An arginine in a lysine-rich loop is the landmark of this site, with several residues of the starting antibody gathered around it. The target is an AP2-like DNA-binding integrase domain-containing protein from Actinomycetes, possibly a single domain of it, and the binder is an antibody Fv. All structures here, and all effects on binding, are computed predictions rather than bench measurements.

Target: MKGSTFRRCACRNPETGKHYGQSCPKLSNKRHGVWNVRQELPADEDGNRRTFRRSGYASKTEAQADLDKVRALLAIPSDDDPEGRTRIGDLLASVAAKKEAIPDFEETKRRFRTGQSLTAHMTVSEWLDE

Starting antibody: VH: QVQLVQSGAEVRKPGASVTVSCKTSGYTSDDDNVVWVRQAPGQGLEWMGVIDLYDGKTYFAQKFKGRVTLTRDTSTSTVFMELSSLRSDDTAIYYCAREVDADKNKPQVYAMVFWGQGTLVTVSS VL: DIVMTQSPLSLPVTPGEAASISCRSSQSLVDDKGDNALDWYLQKPGQSPQLLIYLASNRYTGVPHRFSGSGSGTEFTLKISRVEAEDVGVYYCMQSDYGYTFGQGTKVEIK

The predicted pose of the binder on its target:
């Protein structure tokens, strides 16, 4: 599954009024624009394609750190565990949609291995059972 | 230390193409730019194009659009600049420069810190 | 296209004198982070260019403190407080906010 960090800006071509997008001539300046994360996710139960997307990073380092966290979570299920991949995909799709913090790797791995819900909020009882 | 080593001098006839290579050693950042700059005899520096090493995206000076191609081989840490449809006024020294984070204290401050030794390209009939 | 204009184009100096090089751009070089995307390079005789100043006023590592850059927007200055023999060469300003554009160069030489 492919993932990347990339820069994006809101500059408009003054002749057309449309956004330049990735053709913005200022993108040669590495300080121009805002860093983004994009990571392909496992399809949902119905086979629909999904992506983890997040914007607003001040630096490549900050964007890459989050991409690395997402990719680490995606690696928790084994290659021959399609249901496990879908569960992690569901978690990350929810995190992206709700603009929540990317879950802790060790806690997610523990919940995955024990069959606990990955998308439920941890209660005080669940926190104390660790 | 970081070194940029360019390929050797070239002689071409008008209408031909030339390729200059630029190999980086001693450095492994994947988000630098490689900038190509030329200098005709007795003249100043002239920007030609740039390649972003992260995504391979290229940007060119308007004067060179359509004649310059920039490519990279990440396995050898080498960038290639091809200039086609050569004319006698393309006789110049061609430099590659690596645009890297130049500031120890503040991230994301890019400048052309490392320069290759230059490659003389002579175009004569 | 951004036009970068340097003056003077030739600057003979006596060793120990101060030198001042001016650079003007056809449009503001203030980037979307609020910094001036203007660098200064020195090309010594027979050598590749070397970075002196980045973002208008910051000395690159190892550059002597006699070099200082100033200015903002469209007008910039490089100053050398006491020129030394090793400072001979051609000085270029360069904008990097919209592609790259070098000034014409200022040749500094000892009279």

Numbering is sequential along each chain. Antibody residues are marked heavy-chain or light-chain, and all others belong to the target. The landmark is Arg31, flanked by Lys30 and His32, while Lys26 and Lys60 add positive charge from neighbouring helices. Each candidate is built on and compared with the incumbent, the best design so far.

The first candidate combines heavy-chain D32G/D52N with light-chain Y100G. Heavy-chain Asp52 forms a salt bridge with Lys30, while the other two residues graze Lys30 and Ser28, respectively. Predicted binding is far weaker, and no reliable complex emerges. Lost charge and two flexible glycines could both contribute.

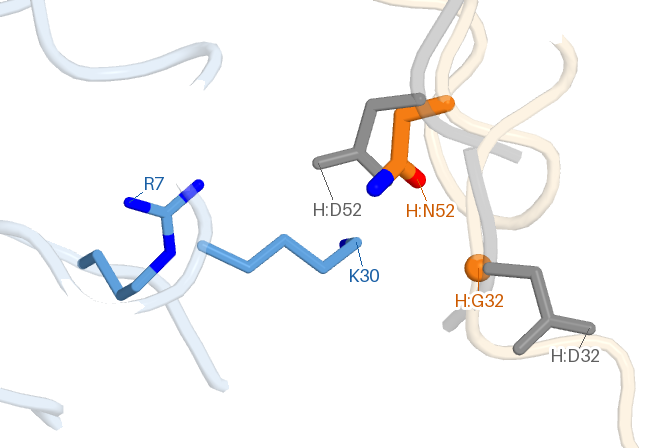
Heavy-chain D32G/D52N overlaid on the earlier pose near Arg7 and Lys30, with old side chains gray, new ones orange and target residues blue. Dashes in these pictures mark polar contacts in a single prediction; some don't hold up in repeat predictions, and the text doesn't count them.

Light-chain D31Y/L55Y/G99E replaces an aspartate paired with Arg31, a leucine resting against it, and a glycine whose backbone hydrogen-bonds to Ser28. The result is much weaker predicted binding, again without a dependable pose. Three larger side chains may crowd the loop.

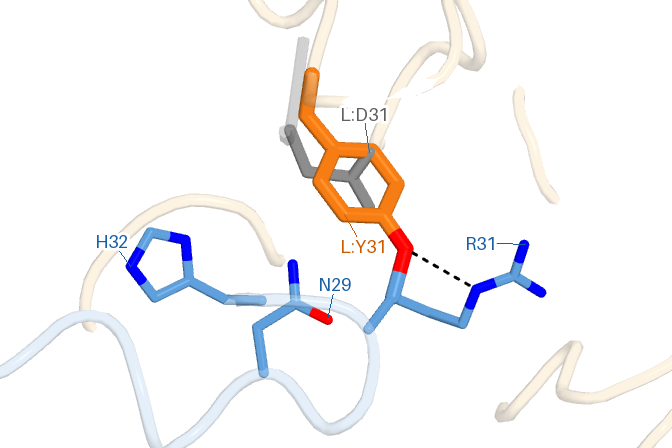
Light-chain D31Y beside Asn29, Arg31 and His32.

Heavy-chain Y54H alters a CDR-H2 tyrosine that hydrogen-bonds to Thr5 and lies against Thr5 and Lys60. Predicted binding is stronger, and this becomes the incumbent. The histidine hydrogen-bonds to the Thr5 backbone and to Lys60, and packs against Trp35 and Lys60. A compact ring able to donate and accept hydrogen bonds seems well suited to these partners.

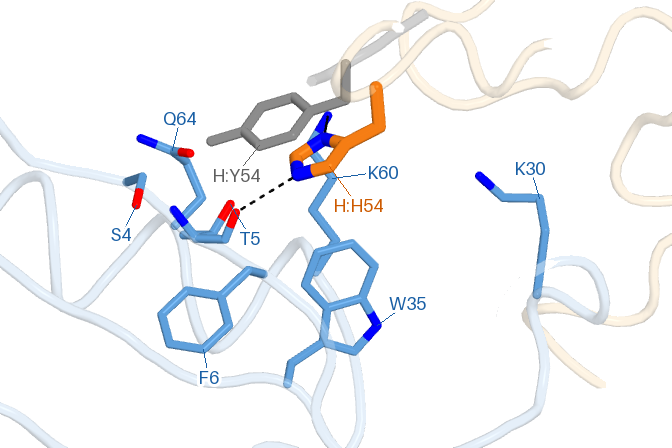
Heavy-chain Y54H among Thr5, Trp35 and Lys60.

In CDR-H3, heavy-chain K104P/Q108D changes a lysine with no lasting target contact and a glutamine that touches Ser59 and makes a backbone hydrogen bond to Arg31. This pair weakens predicted binding. The aspartate keeps both interactions and the proline makes none, so the contacts leave the loss unexplained.

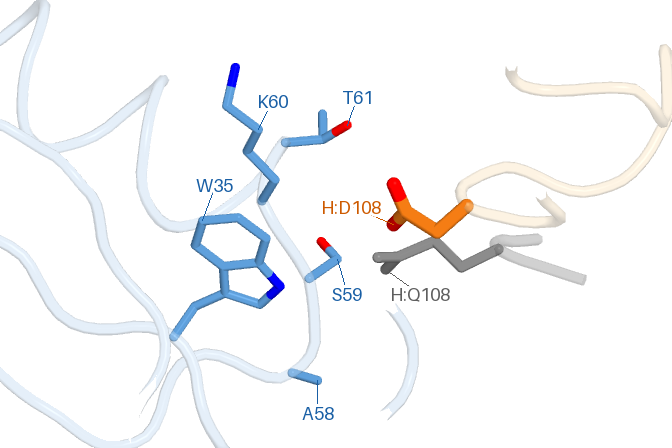
Heavy-chain Q108D near Ala58, Ser59 and Lys60.

Heavy-chain H54F/Q108D repeats that glutamine change and replaces the histidine linking Thr5, Trp35 and Lys60. Binding is predicted to be weaker. Phenylalanine retains only the packing on Lys60, and the aspartate loses Ser59. The ring's missing hydrogen bonds are a plausible cause, though Q108D may share responsibility.

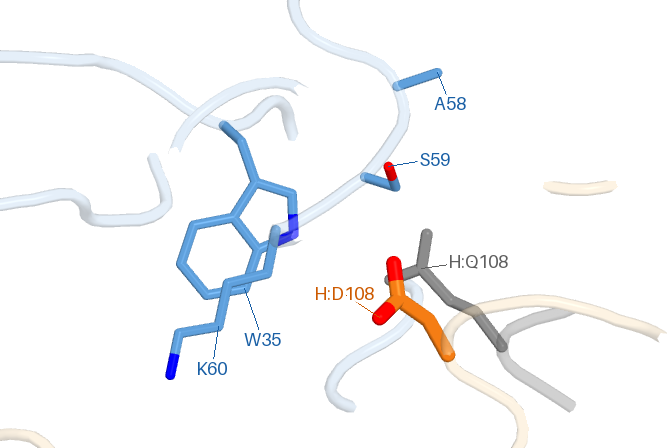
Heavy-chain Q108D with Trp35, Ala58, Ser59 and Lys60.

Another candidate joins heavy-chain Y59A to light-chain D97E/Y100G. Heavy-chain Tyr59 covers Leu27 and Ser28, light-chain Asp97 pairs with Lys26 and hydrogen-bonds to Asn29, and light-chain Tyr100 skims Ser28. Predicted binding comes out weaker. The glutamate keeps the salt bridge but misses Asn29, the alanine hardly reaches Ser28, and light-chain Gly99 loses its bond there. The grip on this short helix appears to loosen at several points.

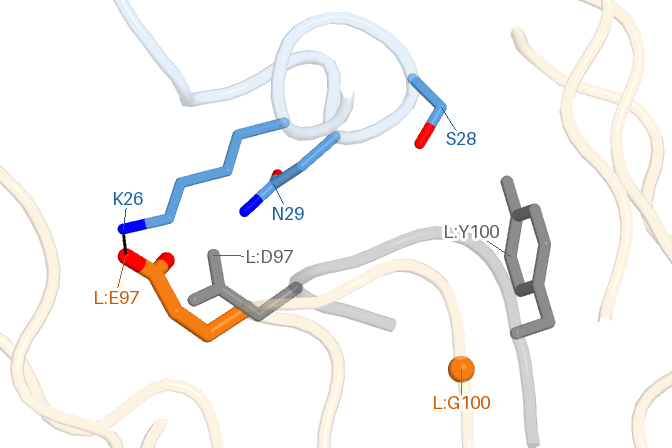
Light-chain D97E/Y100G beside Lys26, Ser28 and Asn29.

Light-chain Y98M exchanges a CDR-L3 tyrosine lying on Pro25 and Lys26. Predicted binding is essentially unchanged, and the incumbent stays. Methionine covers the same two residues, suggesting that nonpolar surface matters more here than a ring or hydroxyl.

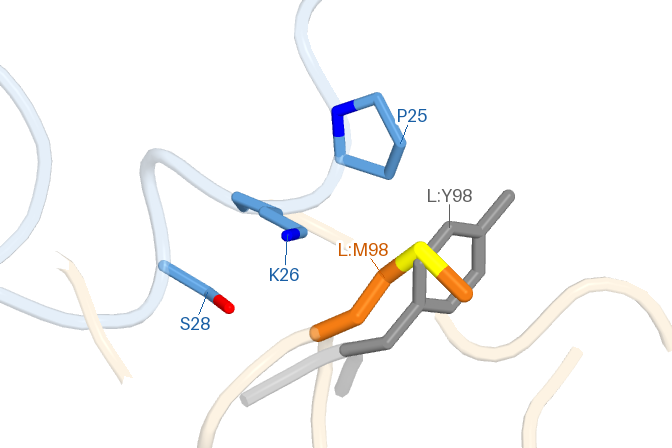
Light-chain Y98M against Pro25 and Lys26.

Heavy-chain D31Q/H54W replaces an aspartate that touches Lys60 and makes a backbone hydrogen bond to Lys30, together with the histidine beside Thr5, Trp35 and Lys60. Weaker binding is predicted. The glutamine keeps the backbone bond and reaches Thr61, while tryptophan packs on Lys60 and Gln64 without the histidine's hydrogen bonds. Either the bulkier ring or the lost negative charge could be the cost.

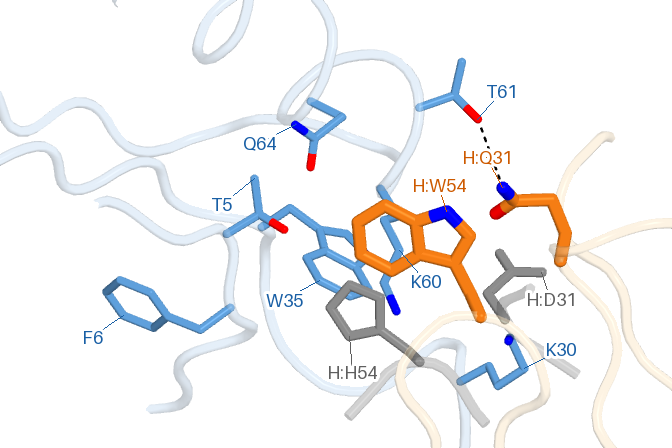
Heavy-chain D31Q/H54W near Lys30, Lys60, Thr61 and Gln64.

Heavy-chain D52Q neutralizes an aspartate that, in the incumbent, bridges both Arg7 and Lys30. Predicted binding becomes weaker. Glutamine hydrogen-bonds to Arg7 and the backbone of Leu27 and Ser28, while heavy-chain Asp31 takes over the pairing with Lys30 and heavy-chain Asn33 loses its bond to Ser28. A longer, neutral amide seems a poor substitute for a carboxylate between two positive charges.

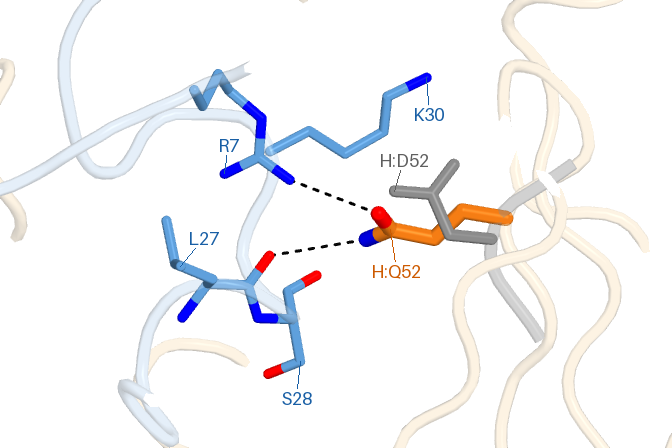
Heavy-chain D52Q among Arg7, Leu27, Ser28 and Lys30.

Light-chain D32R/A37Y/D97Q changes an aspartate bonded to His32 and the Gly33 backbone, an alanine at the edge of Asn29, and the aspartate holding Lys26 and Asn29. Predicted binding is far weaker, with no trustworthy pose. Removing two acids and adding an arginine probably works against so basic a surface.

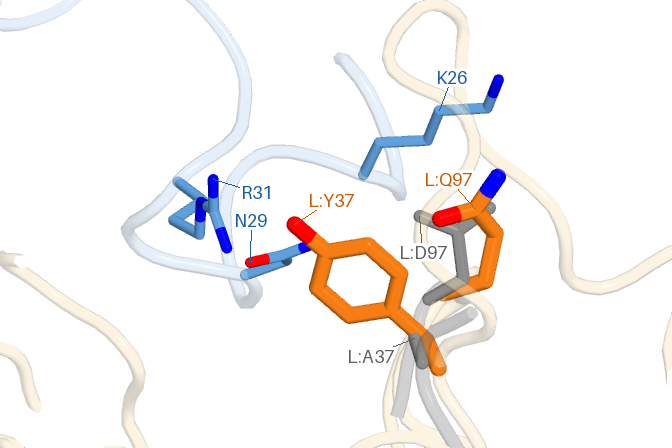
Light-chain A37Y/D97Q near Lys26, Asn29 and Arg31.

Heavy-chain P107D/Q108L comes with light-chain D97N. The proline brushes Arg31, the glutamine contacts Arg31 and Ser59, and the aspartate engages Lys26 and Asn29. Much weaker predicted binding follows. The backbone bond to Arg31 shifts to the new aspartate, and leucine still touches Ser59. Asparagine keeps Asn29 but gives up Lys26, while heavy-chain Asn33 loses Ser28 and Lys30. The missing salt bridge is one likely contributor.

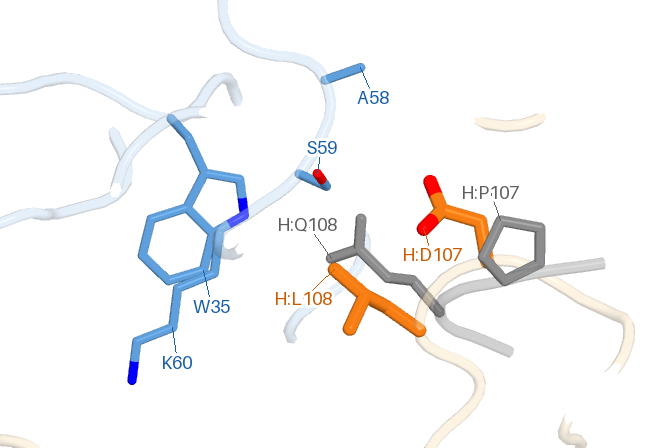
Heavy-chain P107D/Q108L near Ala58, Ser59 and Lys60.

Light-chain D32Y/Y98M replaces the CDR-L1 aspartate bonded to His32 and Gly33, along with the tyrosine on Pro25 and Lys26. Predicted binding strengthens, and both changes enter the incumbent. The new tyrosine lies across His32, Gly33 and Val34, methionine preserves the old packing, and Arg31 gains contact with heavy-chain Tyr110 and light-chain Asp35. Since Y98M alone is neutral, the gain probably comes from D32Y, whose broad ring appears to outweigh the lost hydrogen bonds.

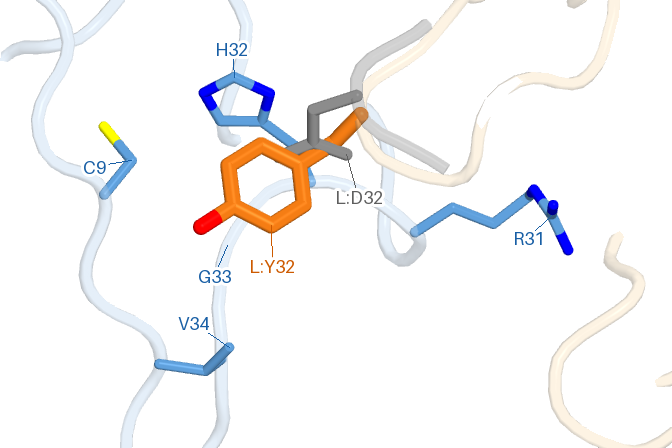
Light-chain D32Y alongside His32, Gly33 and Val34.

Light-chain D35E lengthens an aspartate that packs and pairs with Arg31. There is little change in predicted binding, and the incumbent stands. Glutamate only grazes Arg31, so this salt bridge seems dispensable, perhaps offset by a new hydrogen bond from light-chain Asp31 to Asn29.

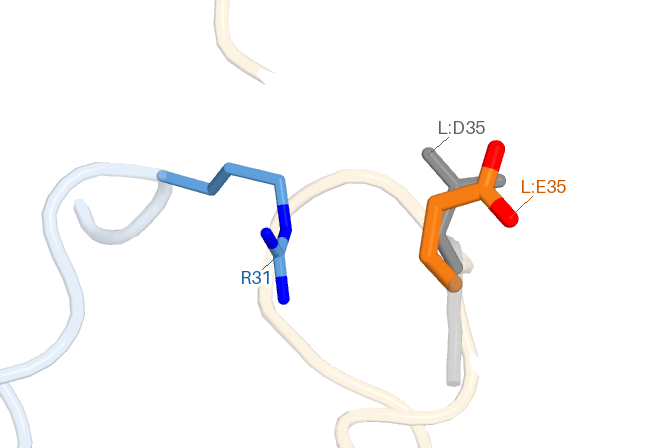
Light-chain D35E beside Arg31.

Heavy-chain Y59R swaps the tyrosine covering Leu27 and Ser28. Predicted binding stays about level, so the change is not kept. Arginine covers the same pair, its long side chain apparently standing in for the ring.

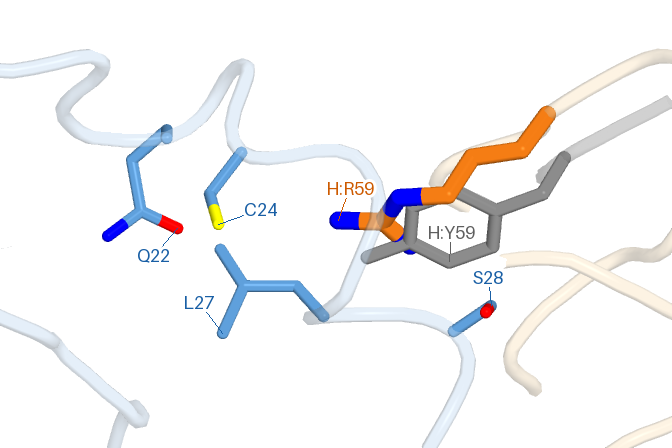
Heavy-chain Y59R over Leu27 and Ser28.

Light-chain Y32I/D97Y replaces the tyrosine spanning His32 to Val34 and the aspartate holding Lys26 and Asn29. The prediction is for far weaker binding. Isoleucine abandons that stretch and merely brushes Arg31. The new tyrosine packs on and hydrogen-bonds to Lys26, but lacks the salt bridge and the bond to Asn29. Both losses may matter.

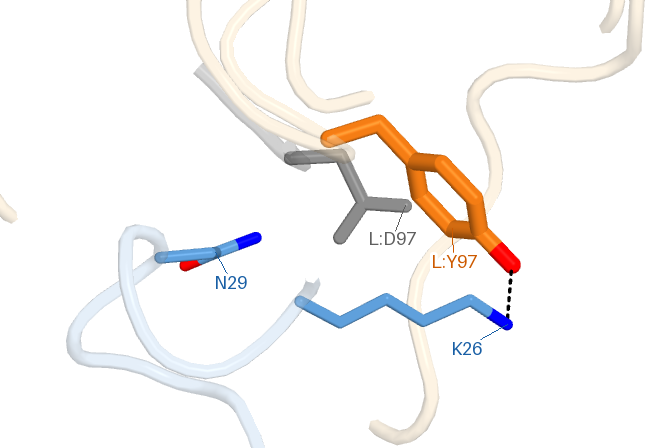
Light-chain D97Y near Lys26 and Asn29.

Heavy-chain Y110S shrinks a tyrosine resting on Lys30 and Arg31. Predicted binding is much the same, and the incumbent remains. Serine makes no lasting contact, which suggests that the ring contributes little.

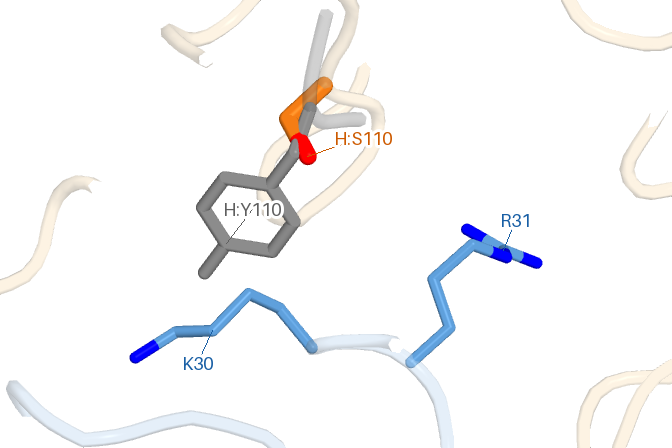
Heavy-chain Y110S near Lys30 and Arg31.

Heavy-chain K57R/V109M is combined with light-chain D35E. The lysine hydrogen-bonds to the Gln22 backbone, the valine skims Arg31, and the aspartate pairs with Arg31. Predicted binding is stronger, and all three changes are kept. Arginine preserves the backbone bond and adds packing and another hydrogen bond to Gln22. Methionine makes no lasting contact, glutamate packs on Arg31 without a salt bridge, and heavy-chain Asp52 now pairs only with Arg7. The arginine's fuller hold is a plausible explanation, as D35E alone is neutral, but its effect cannot be separated from that of V109M.

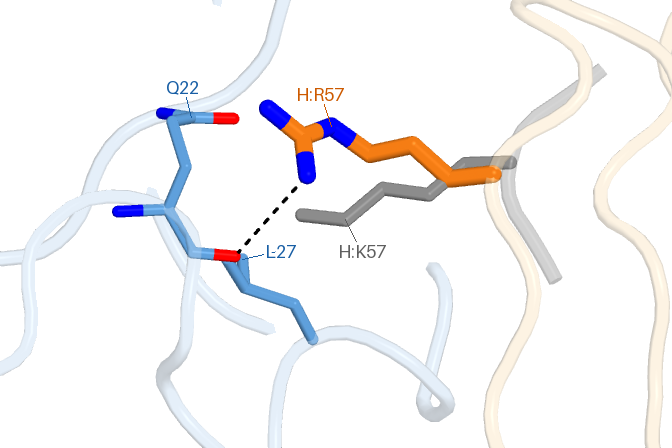
Heavy-chain K57R near Gln22 and Leu27.

This candidate is the best overall, with a confidently modelled interface and far stronger predicted binding than the start. It carries heavy-chain Y54H/K57R/V109M and light-chain D32Y/D35E/Y98M.

Final antibody: VH: QVQLVQSGAEVRKPGASVTVSCKTSGYTSDDDNVVWVRQAPGQGLEWMGVIDLHDGRTYFAQKFKGRVTLTRDTSTSTVFMELSSLRSDDTAIYYCAREVDADKNKPQMYAMVFWGQGTLVTVSS VL: DIVMTQSPLSLPVTPGEAASISCRSSQSLVDYKGENALDWYLQKPGQSPQLLIYLASNRYTGVPHRFSGSGSGTEFTLKISRVEAEDVGVYYCMQSDMGYTFGQGTKVEIK

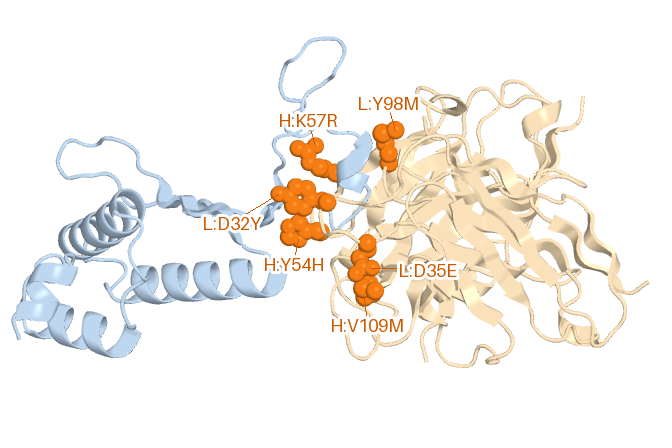
The whole final complex, with the target pale blue, the antibody pale orange and side chains that differ from the start as orange spheres.

The predictions favor a binder that meets this target's positive charges with well-placed aspartates: heavy-chain Asp52 at Arg7, light-chain Asp97 at Lys26 and Asn29, light-chain Asp31 at Arg31, and heavy-chain Asp30 and Asp31 at Lys60. Of these, only heavy-chain Asp52 is tested alone. They also favor a small, hydrogen-bonding ring at heavy-chain 54, a broad aromatic side chain at light-chain 32 and, more tentatively, arginine at heavy-chain 57.

Heavy-chain 59 and light-chain 98 accept other large side chains that preserve packing, while heavy-chain 110 tolerates serine and light-chain 35 takes either acid. The changes to avoid are neutralizing heavy-chain Asp52 and, on the evidence of combined changes, replacing light-chain Asp97 or heavy-chain Gln108, introducing glycines, or crowding the Arg31 loop with several bulky residues at once.